# Tuning a minibinder against a DUF6935 domain protein

The target was a DUF6935 domain-containing protein from Bacillota.

Target sequence: MSEITLNNLPKTLDELKAMPQAALTVPEEVAALTVAALALYPENPAETEKMLDFLRGPRPLNGIDKQFIRDRFRGKEYLMRSYLVGSTPENNYTPVQPYRVTVSENNYSRTQFVDGYLTLYVACSGADSPRPLKLRNKPSTGQWFLWEQQLLTGIRIPQVADPWA

Starting binder sequence: DDDDDDDDDDDFDEDEFDDLQDIFSDLRYQYEYLEFFEWLLRRNGGDASDYYYLFDQFDRLFDRYNEAAFNEDFQAMISAVAQLMELAA

The predicted pose of the binder on its target:
């Protein structure tokens, strides 16, 4: 289990690239940067898409990816705050600072490691279990790239938005 | 037992786990195509109403599968895939 500190949440691709984690050589850091990139989506979808293309390396988002992300964020600005330490449904997913992302593995995370794939789990205060993403290694550089993420579904609405709270 | 195999986890073989992951991934891609197709229909004035009820069910089953996979609950993983296959049929 790793806890990754994000000193800020980037507002532009240049800010993301300037972060210490942007070398992409530590897979848990790539997971945390994915959370950071998606966190911008409600404010600036186009910039999040640039950040995700950077994190995905040679596999930029296609139209299906973009539509899926758009649909899941509709009406749900809180989604990515749920991955930041200190957030709860009861506090409108308000994290404590410094921002931290908790990343873990299970016993099957590395079953495809020899093929260059790694599955990581990101702790989520609005879900019953950590949420997965998969990374792919580029052996020539040692970098890890986002292969797929499943961070956008199954997150409880915050208490302030619940009419029956 | 003389060589006491204390509760070998009857863990899924890594190959069986990966096979379920492959089946799940294929079902996710089919679902993503349906959502993209529904979006195209709506954008172009078509009627995609038949797909609305399925999308919520797929998301709940995807979430259930991933919870089961994290917890290494292989029966729950199989159950979620079986229900996904019924919906996709």
């Amino acid at each position: 289990m790793s806890e990754i500190t994000l000193n800020n949440l980037p507002k532009t691709l240049d800010e993301l690239k300037a972060m210490p984690q942007a070398a992409l050589t530590v897979p848990e850091e790539v997971a945390a940067l994915t959370v950071a990139a998606l966190a911008l989506y409600p404010e600036n979808p186009a910039e999040t898409e640039k950040m995700l293309d950077f994190l995905r390396g040679p596999r930029p988002l296609n139209g299906i990816d973009k539509q899926f992300i758009r649909d899941r964020f509709r009406g749900k600005e809180y989604l990515m705050r749920s991955y930041l330490v200190g957030s709860t449904p009861e506090n409108n997913y308000t994290p404590v600072q410094p921002y931290r992302v908790t990343v873990s593995e299970n016993n099957y995370s590395r079953t495809q490691f020899v093929d260059g794939y790694l599955t990581l789990y990101v702790a989520c205060s609005g879900a019953d279990s950590p949420r997965p993403l998969k990374l792919r290694n580029k052996p020539s550089t040692g970098q890890w790239f986002l292969w797929e993420q499943q961070l956008l579904t199954g997150i409880r609405i915050p208490q302030v938005a619940d009419p029956w709270a | 037992d003389d060589d006491d195999d204390d509760d070998d986890d009857d863990d899924f073989d890594e190959d069986e786990f990966d096979d379920l992951q492959d089946i799940f991934s294929d079902l996710r891609y089919q679902y993503e195509y349906l959502e993209f197709f529904e979006w195209l229909l709506r954008r172009n004035g078509g009627d995609a109403s038949d797909y609305y009820y399925l999308f919520d069910q797929f998301d709940r089953l995807f979430d259930r599968y991933n919870e089961a996979a994290f917890n290494e609950d292989f029966q729950a993983m199989i159950s979620a895939v079986a229900q996904l296959m019924e919906l996709a049929a």

All structures and changes in binding were computational predictions, and none was checked by experiment.

## The second helix and its neighbors

The first mutant combined p.Glu14Tyr, p.Glu35Asp, p.Glu67Asp and p.Phe70Leu. In the starting binder, Glu14 rested on target Tyr108 and Thr111, Glu35 paired with target Arg72, Glu67 touched target Ser129, and Phe70 lay against target Tyr121 and Pro130. The combination was predicted to be strongly deleterious. No reliable pose emerged, and no single edit could be blamed.

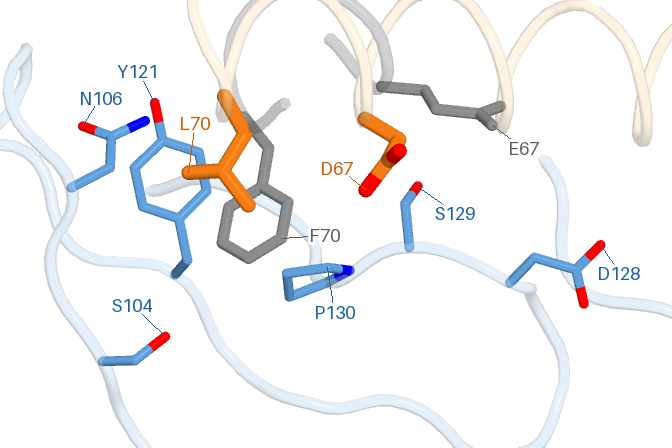
Edits p.Phe70Leu and p.Glu67Asp near target Tyr121, Asp128 and Pro130, with old side chains gray, new ones orange and target residues blue. Dashes in these pictures mark polar contacts in a single prediction; the description keeps to bonds found in a majority of the models.

Next, p.Phe70Leu was made alone in the starting design. Besides its ring contacts, Phe70 had a backbone hydrogen bond to target Asn106. This edit was predicted to diminish binding sharply, leaving no dependable pose. Leucine keeps the backbone chemistry, so the likely loss was the broad ring's fit against target Tyr121 and Pro130.

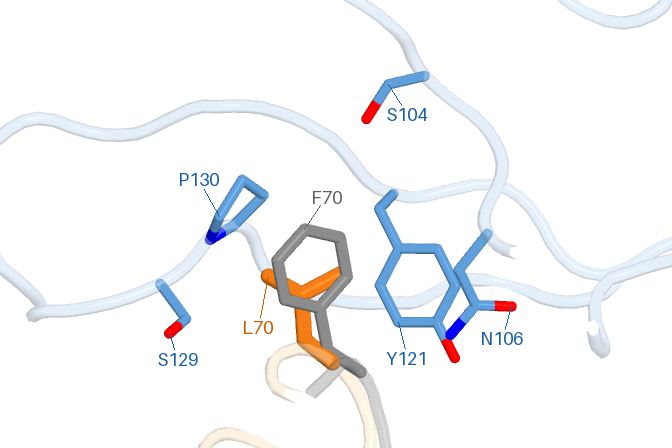
Edit p.Phe70Leu beside target Asn106, Tyr121 and Pro130.

## Around the target's Ile64 and Phe68

The edit p.Glu32Lys replaced a first-helix glutamate that touched target Phe68 and sat near target Asp65. It was computed to be favorable, and this mutant became the best design so far. Lys32 rested against target Ile64 and Phe68. Swapping negative charge for positive probably suited the nearby aspartate, while lysine's long hydrocarbon stem supplied packing.

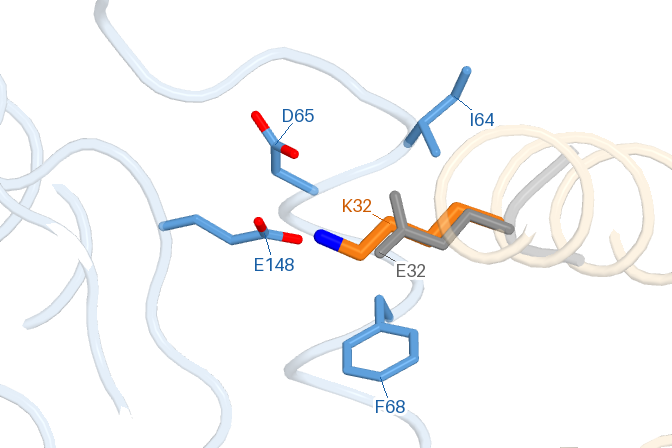
Edit p.Glu32Lys among target Ile64, Asp65, Phe68 and Glu148.

With Lys32 carried forward, p.Tyr33Met changed a residue that only grazed target Ile64. It was predicted to be neutral and was not kept. Methionine made equally slight contact, suggesting that the ring contributed little.

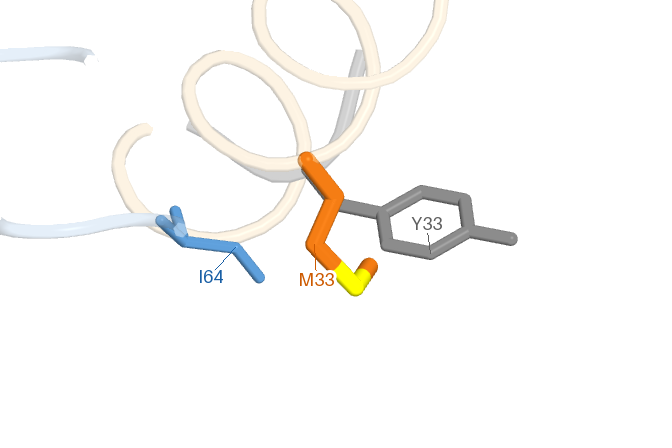
Edit p.Tyr33Met beside target Ile64.

## Across the binder's two contact helices

The edit p.Phe70Pro removed the ring lying on target Tyr121 and Pro130. It was computed to be highly unfavorable, and the binder could not be placed reliably. Beyond losing the ring, proline may have distorted the helix, since it lacks a backbone amide hydrogen.

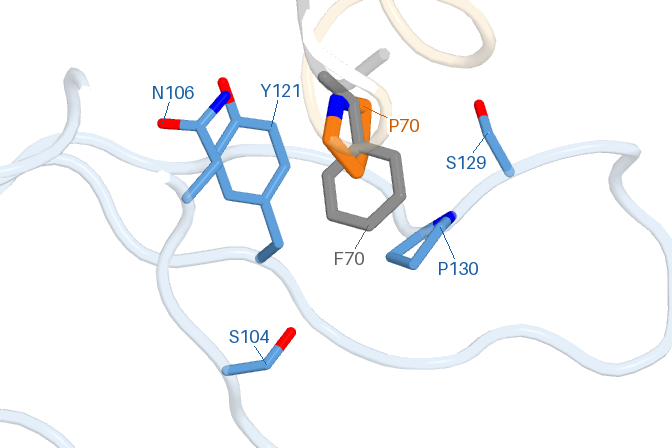
Edit p.Phe70Pro near target Asn106, Tyr121 and Pro130.

Another mutant joined p.Asp59Glu, p.Asp63Trp, p.Phe70Trp and p.Glu72Lys. Binder Asp59 and Asp63 formed salt bridges with target Arg72 and Arg131, respectively, while binder Phe70 and Glu72 both met target Asn106. The set was predicted to be severely deleterious. Without a trustworthy pose, crowding by the tryptophans and lost charge pairing remained only possibilities.

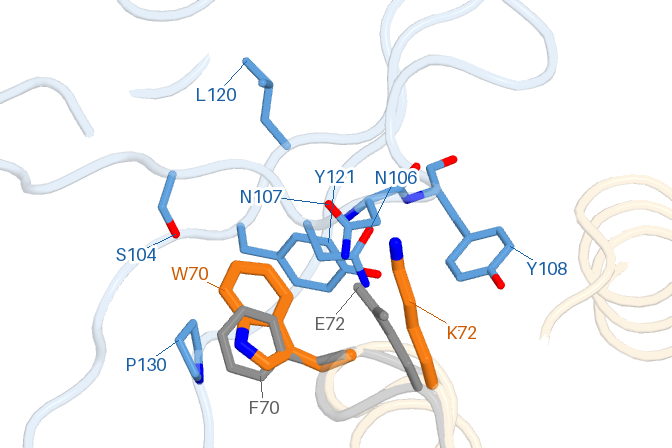
Edits p.Phe70Trp and p.Glu72Lys near target Asn106, Tyr108 and Tyr121.

The edits p.Asp15Glu, p.Phe36Tyr, p.Glu67Ala and p.Phe74Leu came together. Phe36 covered target Gly63, Ile64 and Gln67, Glu67 sat near target Asp128 and Ser129, and the others lacked steady contacts. The result was predicted to be neutral. Tyr36 preserved the ring's packing, Ala67 skimmed target Ser129, and binder Lys32 gained a salt bridge to target Asp65, with no net benefit.

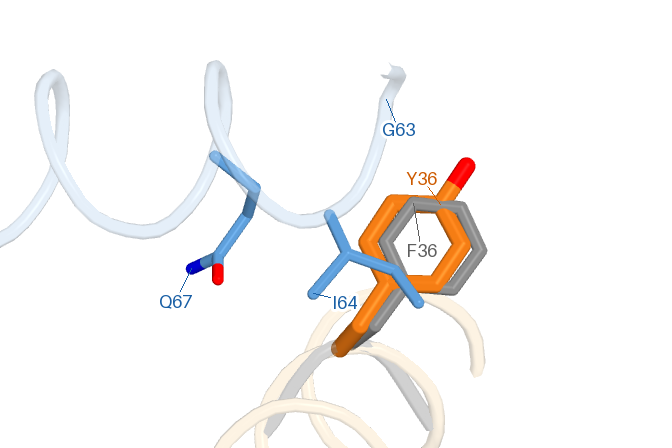
Edit p.Phe36Tyr against target Gly63, Ile64 and Gln67.

A further mutant carried p.Glu14Ala, p.Tyr33Val, p.Asp59Gly and p.Glu67Leu, at positions meeting target Tyr108, Ile64, Arg72 and Ser129, respectively. It was predicted to diminish binding greatly and gave no credible pose. Glycine cannot form Asp59's salt bridge and tends to loosen helices, but its share of the loss was not isolated.

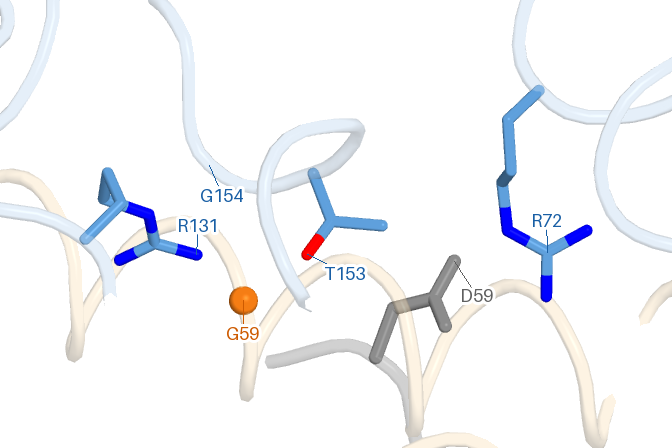
Edit p.Asp59Gly near target Arg72, Arg131 and Thr153.

On its own, p.Tyr31Gly removed a side chain that leaned on target Phe68 and hydrogen-bonded to target Arg72. The change was computed to be very unfavorable, with no reliable pose. Tyrosine probably served both partners through its ring and hydroxyl, although glycine may also have weakened the helix.

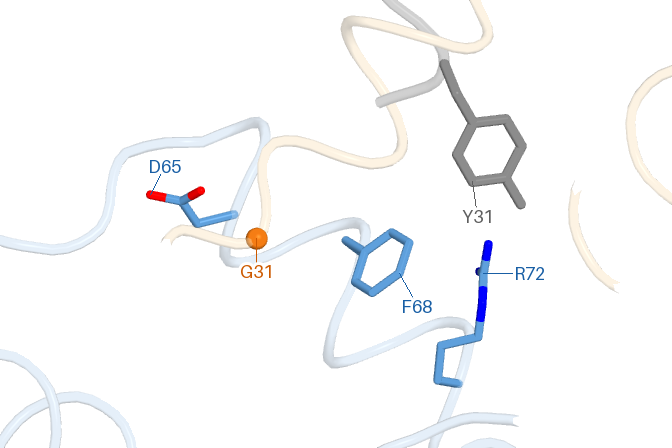
Edit p.Tyr31Gly near target Phe68 and Arg72.

Then came p.Asp13Leu, p.Arg28Thr, p.Asp63Glu and p.Ala69Ile. Binder Asp13 had no steady partner, Arg28 engaged target Glu148 and Gln150, Asp63 bonded to target Arg131, Thr153 and Gly154, and Ala69's backbone bonded to target Asn106. This mutant was predicted to be strongly deleterious. Its pose was uncertain, but disturbing polar contacts on both helices at once was a plausible cause.

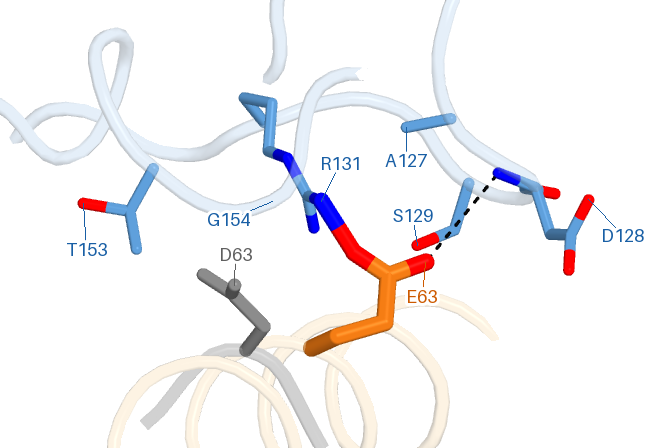
Edit p.Asp63Glu near target Arg131, Thr153 and Gly154.

## The target's Tyr108 loop and beyond

The edit p.Glu72Thr shortened a binder loop residue that lay along target Asn106, Asn107 and Tyr108 and hydrogen-bonded to Asn107. Its effect was predicted to be neutral. Thr72 touched only target Tyr108, while binder Lys32 paired with target Asp65. The lost hydrogen bonds may have been worth little, or been offset.

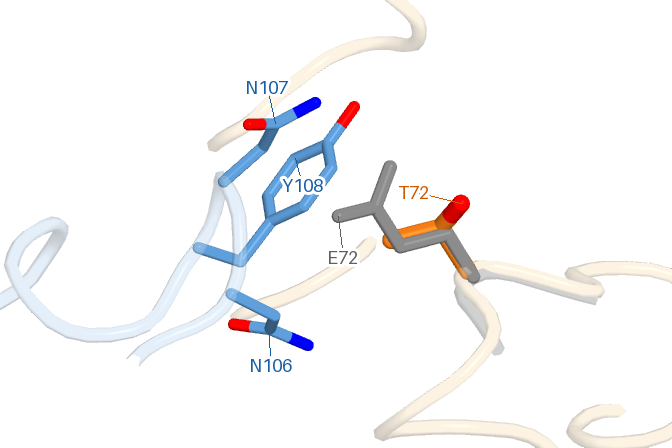
Edit p.Glu72Thr beside target Asn106, Asn107 and Tyr108.

The next mutant held p.Asp13Lys, p.Asp18Ser, p.Asp22Tyr and p.Arg28Tyr. Binder Asp13 lacked steady contacts, Asp18 met target Thr111 and Gln112, Asp22 brushed that glutamine, and Arg28 paired with target Glu148. Together the edits were predicted to be neutral. Lys13 reached target Tyr108, Tyr22 hydrogen-bonded to target Asp115, and Tyr28 lay on target Phe68, Glu148 and Gln150. Binder Lys32 took over the Glu148 salt bridge, so gains and losses perhaps balanced.

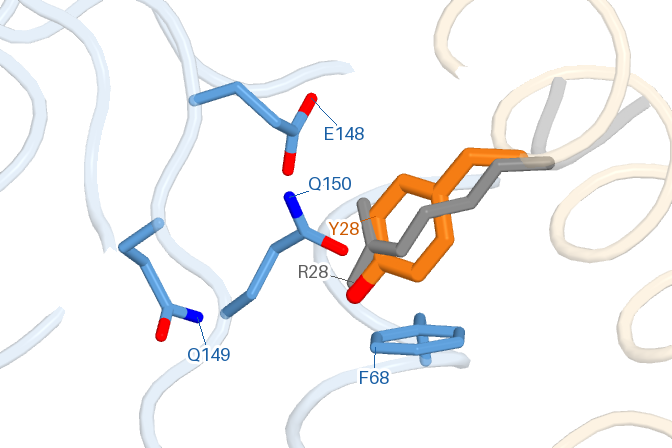
Edit p.Arg28Tyr among target Phe68, Glu148 and Gln150.

The edits p.Glu14Val, p.Arg28Ser, p.Trp39Tyr and p.Phe70Leu altered residues touching target Tyr108, Glu148, Gln67 and Tyr121, respectively. They were computed to be highly unfavorable, and no convincing pose formed. Given its effect alone, p.Phe70Leu could have sufficed.

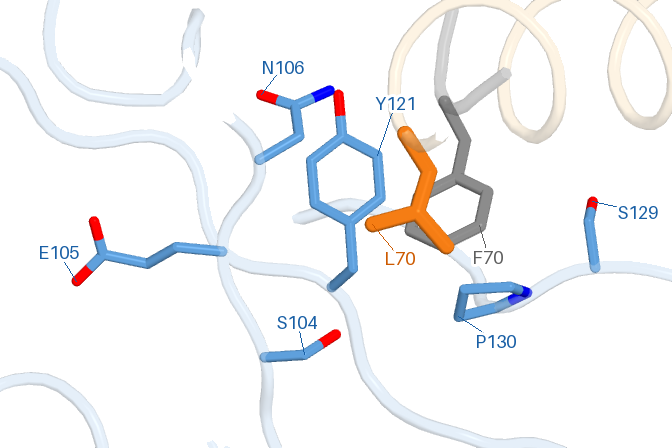
Edit p.Phe70Leu near target Asn106, Tyr121 and Pro130.

With p.Phe12Ala, a binder loop residue whose backbone hydrogen-bonded to target Tyr108 lost its ring. This was predicted to be neutral. Ala12 made no lasting contact, but binder Asp13 settled against that tyrosine, possibly compensating.

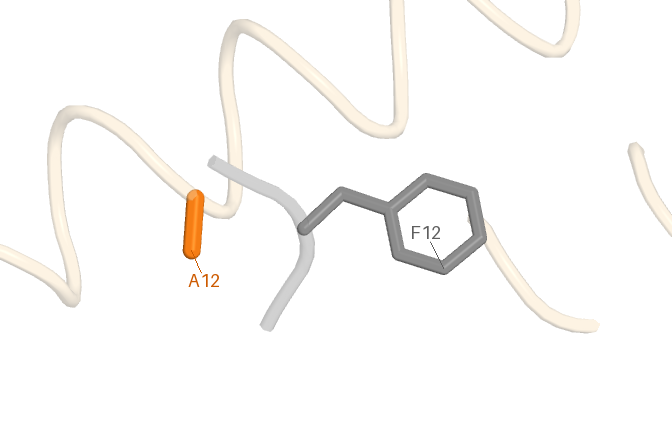
Edit p.Phe12Ala, with no target residue close enough to draw.

Another mutant combined p.Asp18Asn, p.Lys32Tyr, p.Glu67Ala and p.Met85Gln. Asp18 contacted target Thr111 and Gln112, Lys32 target Ile64 and Phe68, and Glu67 target Ser129, whereas Met85 had no steady partner. The set was predicted to diminish binding. Asn18 retained its partners, but Tyr32 kept only target Phe68, and binder Phe24 lost touch with target Gln150. Losing lysine's charge was a plausible but unisolated cause.

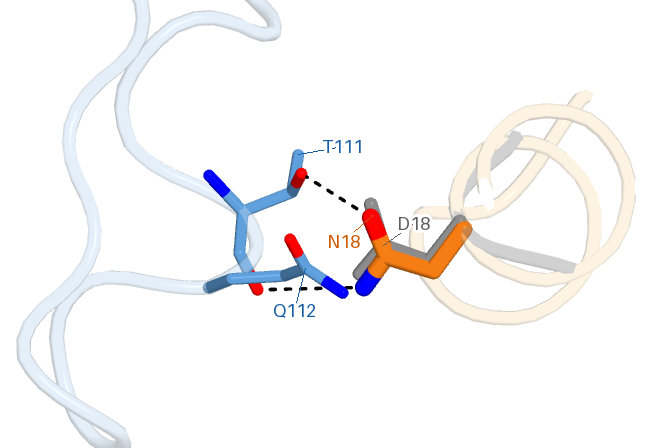
Edit p.Asp18Asn beside target Thr111 and Gln112.

## Around the target's Asp128 and Arg131

The best design so far still carried only p.Glu32Lys when p.Glu67Asp shortened the acid near target Asp128 and Ser129. The edit was predicted to be neutral. Asp67 gained a hydrogen bond to target Ser129 and a salt bridge to target Arg131 while remaining near Asp128. The contacts did not explain the lack of benefit.

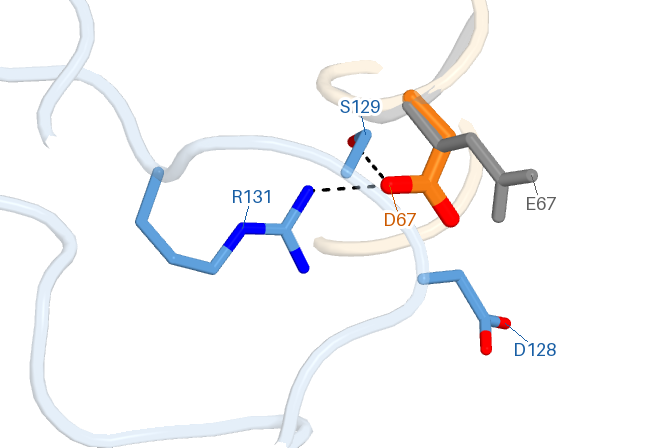
Edit p.Glu67Asp near target Asp128, Ser129 and Arg131.

The edits p.Glu35Val, p.Asp63Ser, p.Asn66Phe and p.Ala69Gln followed. Glu35 paired with target Arg72 but sat near target Asp71, Asp63 paired with target Arg131, Asn66 met target Pro132 and Gln150, and Ala69 bonded to target Asn106. This mutant was predicted to boost binding and became the best design so far.

Val35 nestled against target Phe68 and Asp71, Ser63 hydrogen-bonded to target Arg131, Phe66 spread over target Arg131, Pro132, Gln150 and Thr153, and Gln69 added contact with target Tyr121. Broader packing and less repulsion probably outweighed the lost salt bridges, though no edit could be credited individually.

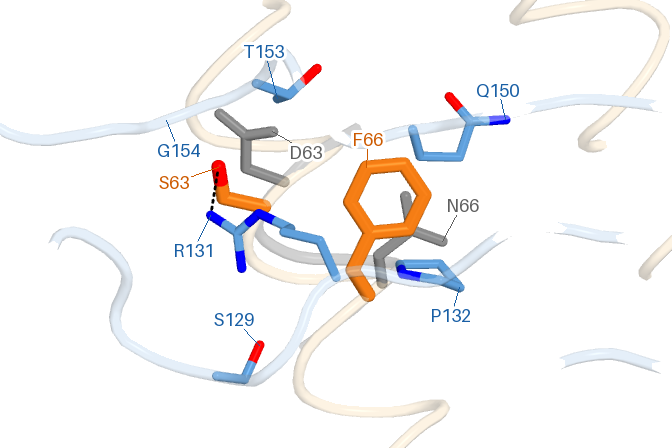
Edits p.Asn66Phe and p.Asp63Ser near target Arg131, Pro132, Gln150 and Thr153.

On that background, p.Glu67Ala removed the acid touching target Ser129 near Asp128. It was predicted to be neutral and was not kept. Ala67's backbone hydrogen-bonded to target Ser129, and the nearby like charge had apparently cost little.

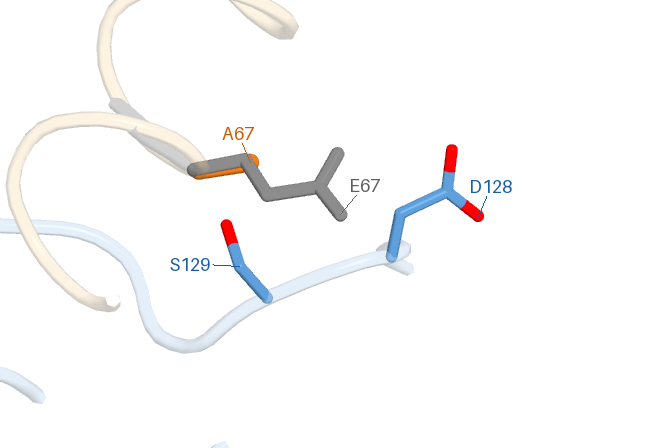
Edit p.Glu67Ala beside target Asp128 and Ser129.

## The whole interface

The best design overall carried p.Glu32Lys, p.Glu35Val, p.Asp63Ser, p.Asn66Phe and p.Ala69Gln. It was predicted to bind better than the start, with a confidently modelled interface.

Its sequence: DDDDDDDDDDDFDEDEFDDLQDIFSDLRYQYKYLVFFEWLLRRNGGDASDYYYLFDQFDRLFSRYFEAQFNEDFQAMISAVAQLMELAA

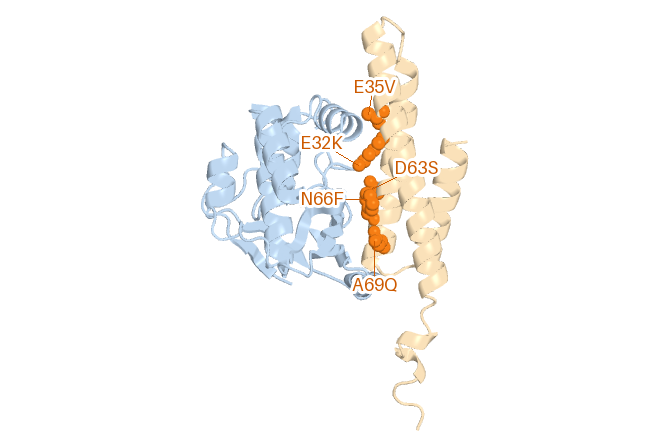
The final complex, with the target pale blue, the binder pale orange and side chains differing from the start as orange spheres.

The predictions favored aromatic anchors on both binder helices: Tyr31 against target Phe68 and Arg72, and Phe70 against target Tyr121 and Pro130. They preferred lysine to glutamate at binder position 32, near target Asp65 and Glu148. As a group, they also favored nonpolar Val35, small polar Ser63, aromatic Phe66 and the longer Gln69 in the binder. Binder Asp59 kept its salt bridge to target Arg72, though its importance was never tested alone.

Binder positions 12, 33, 67 and 72 tolerated the single edits tried, and extra polar contacts did not guarantee a predicted gain. The clearest changes to avoid, according to the predictions, were leucine or proline at binder position 70 and glycine at position 31.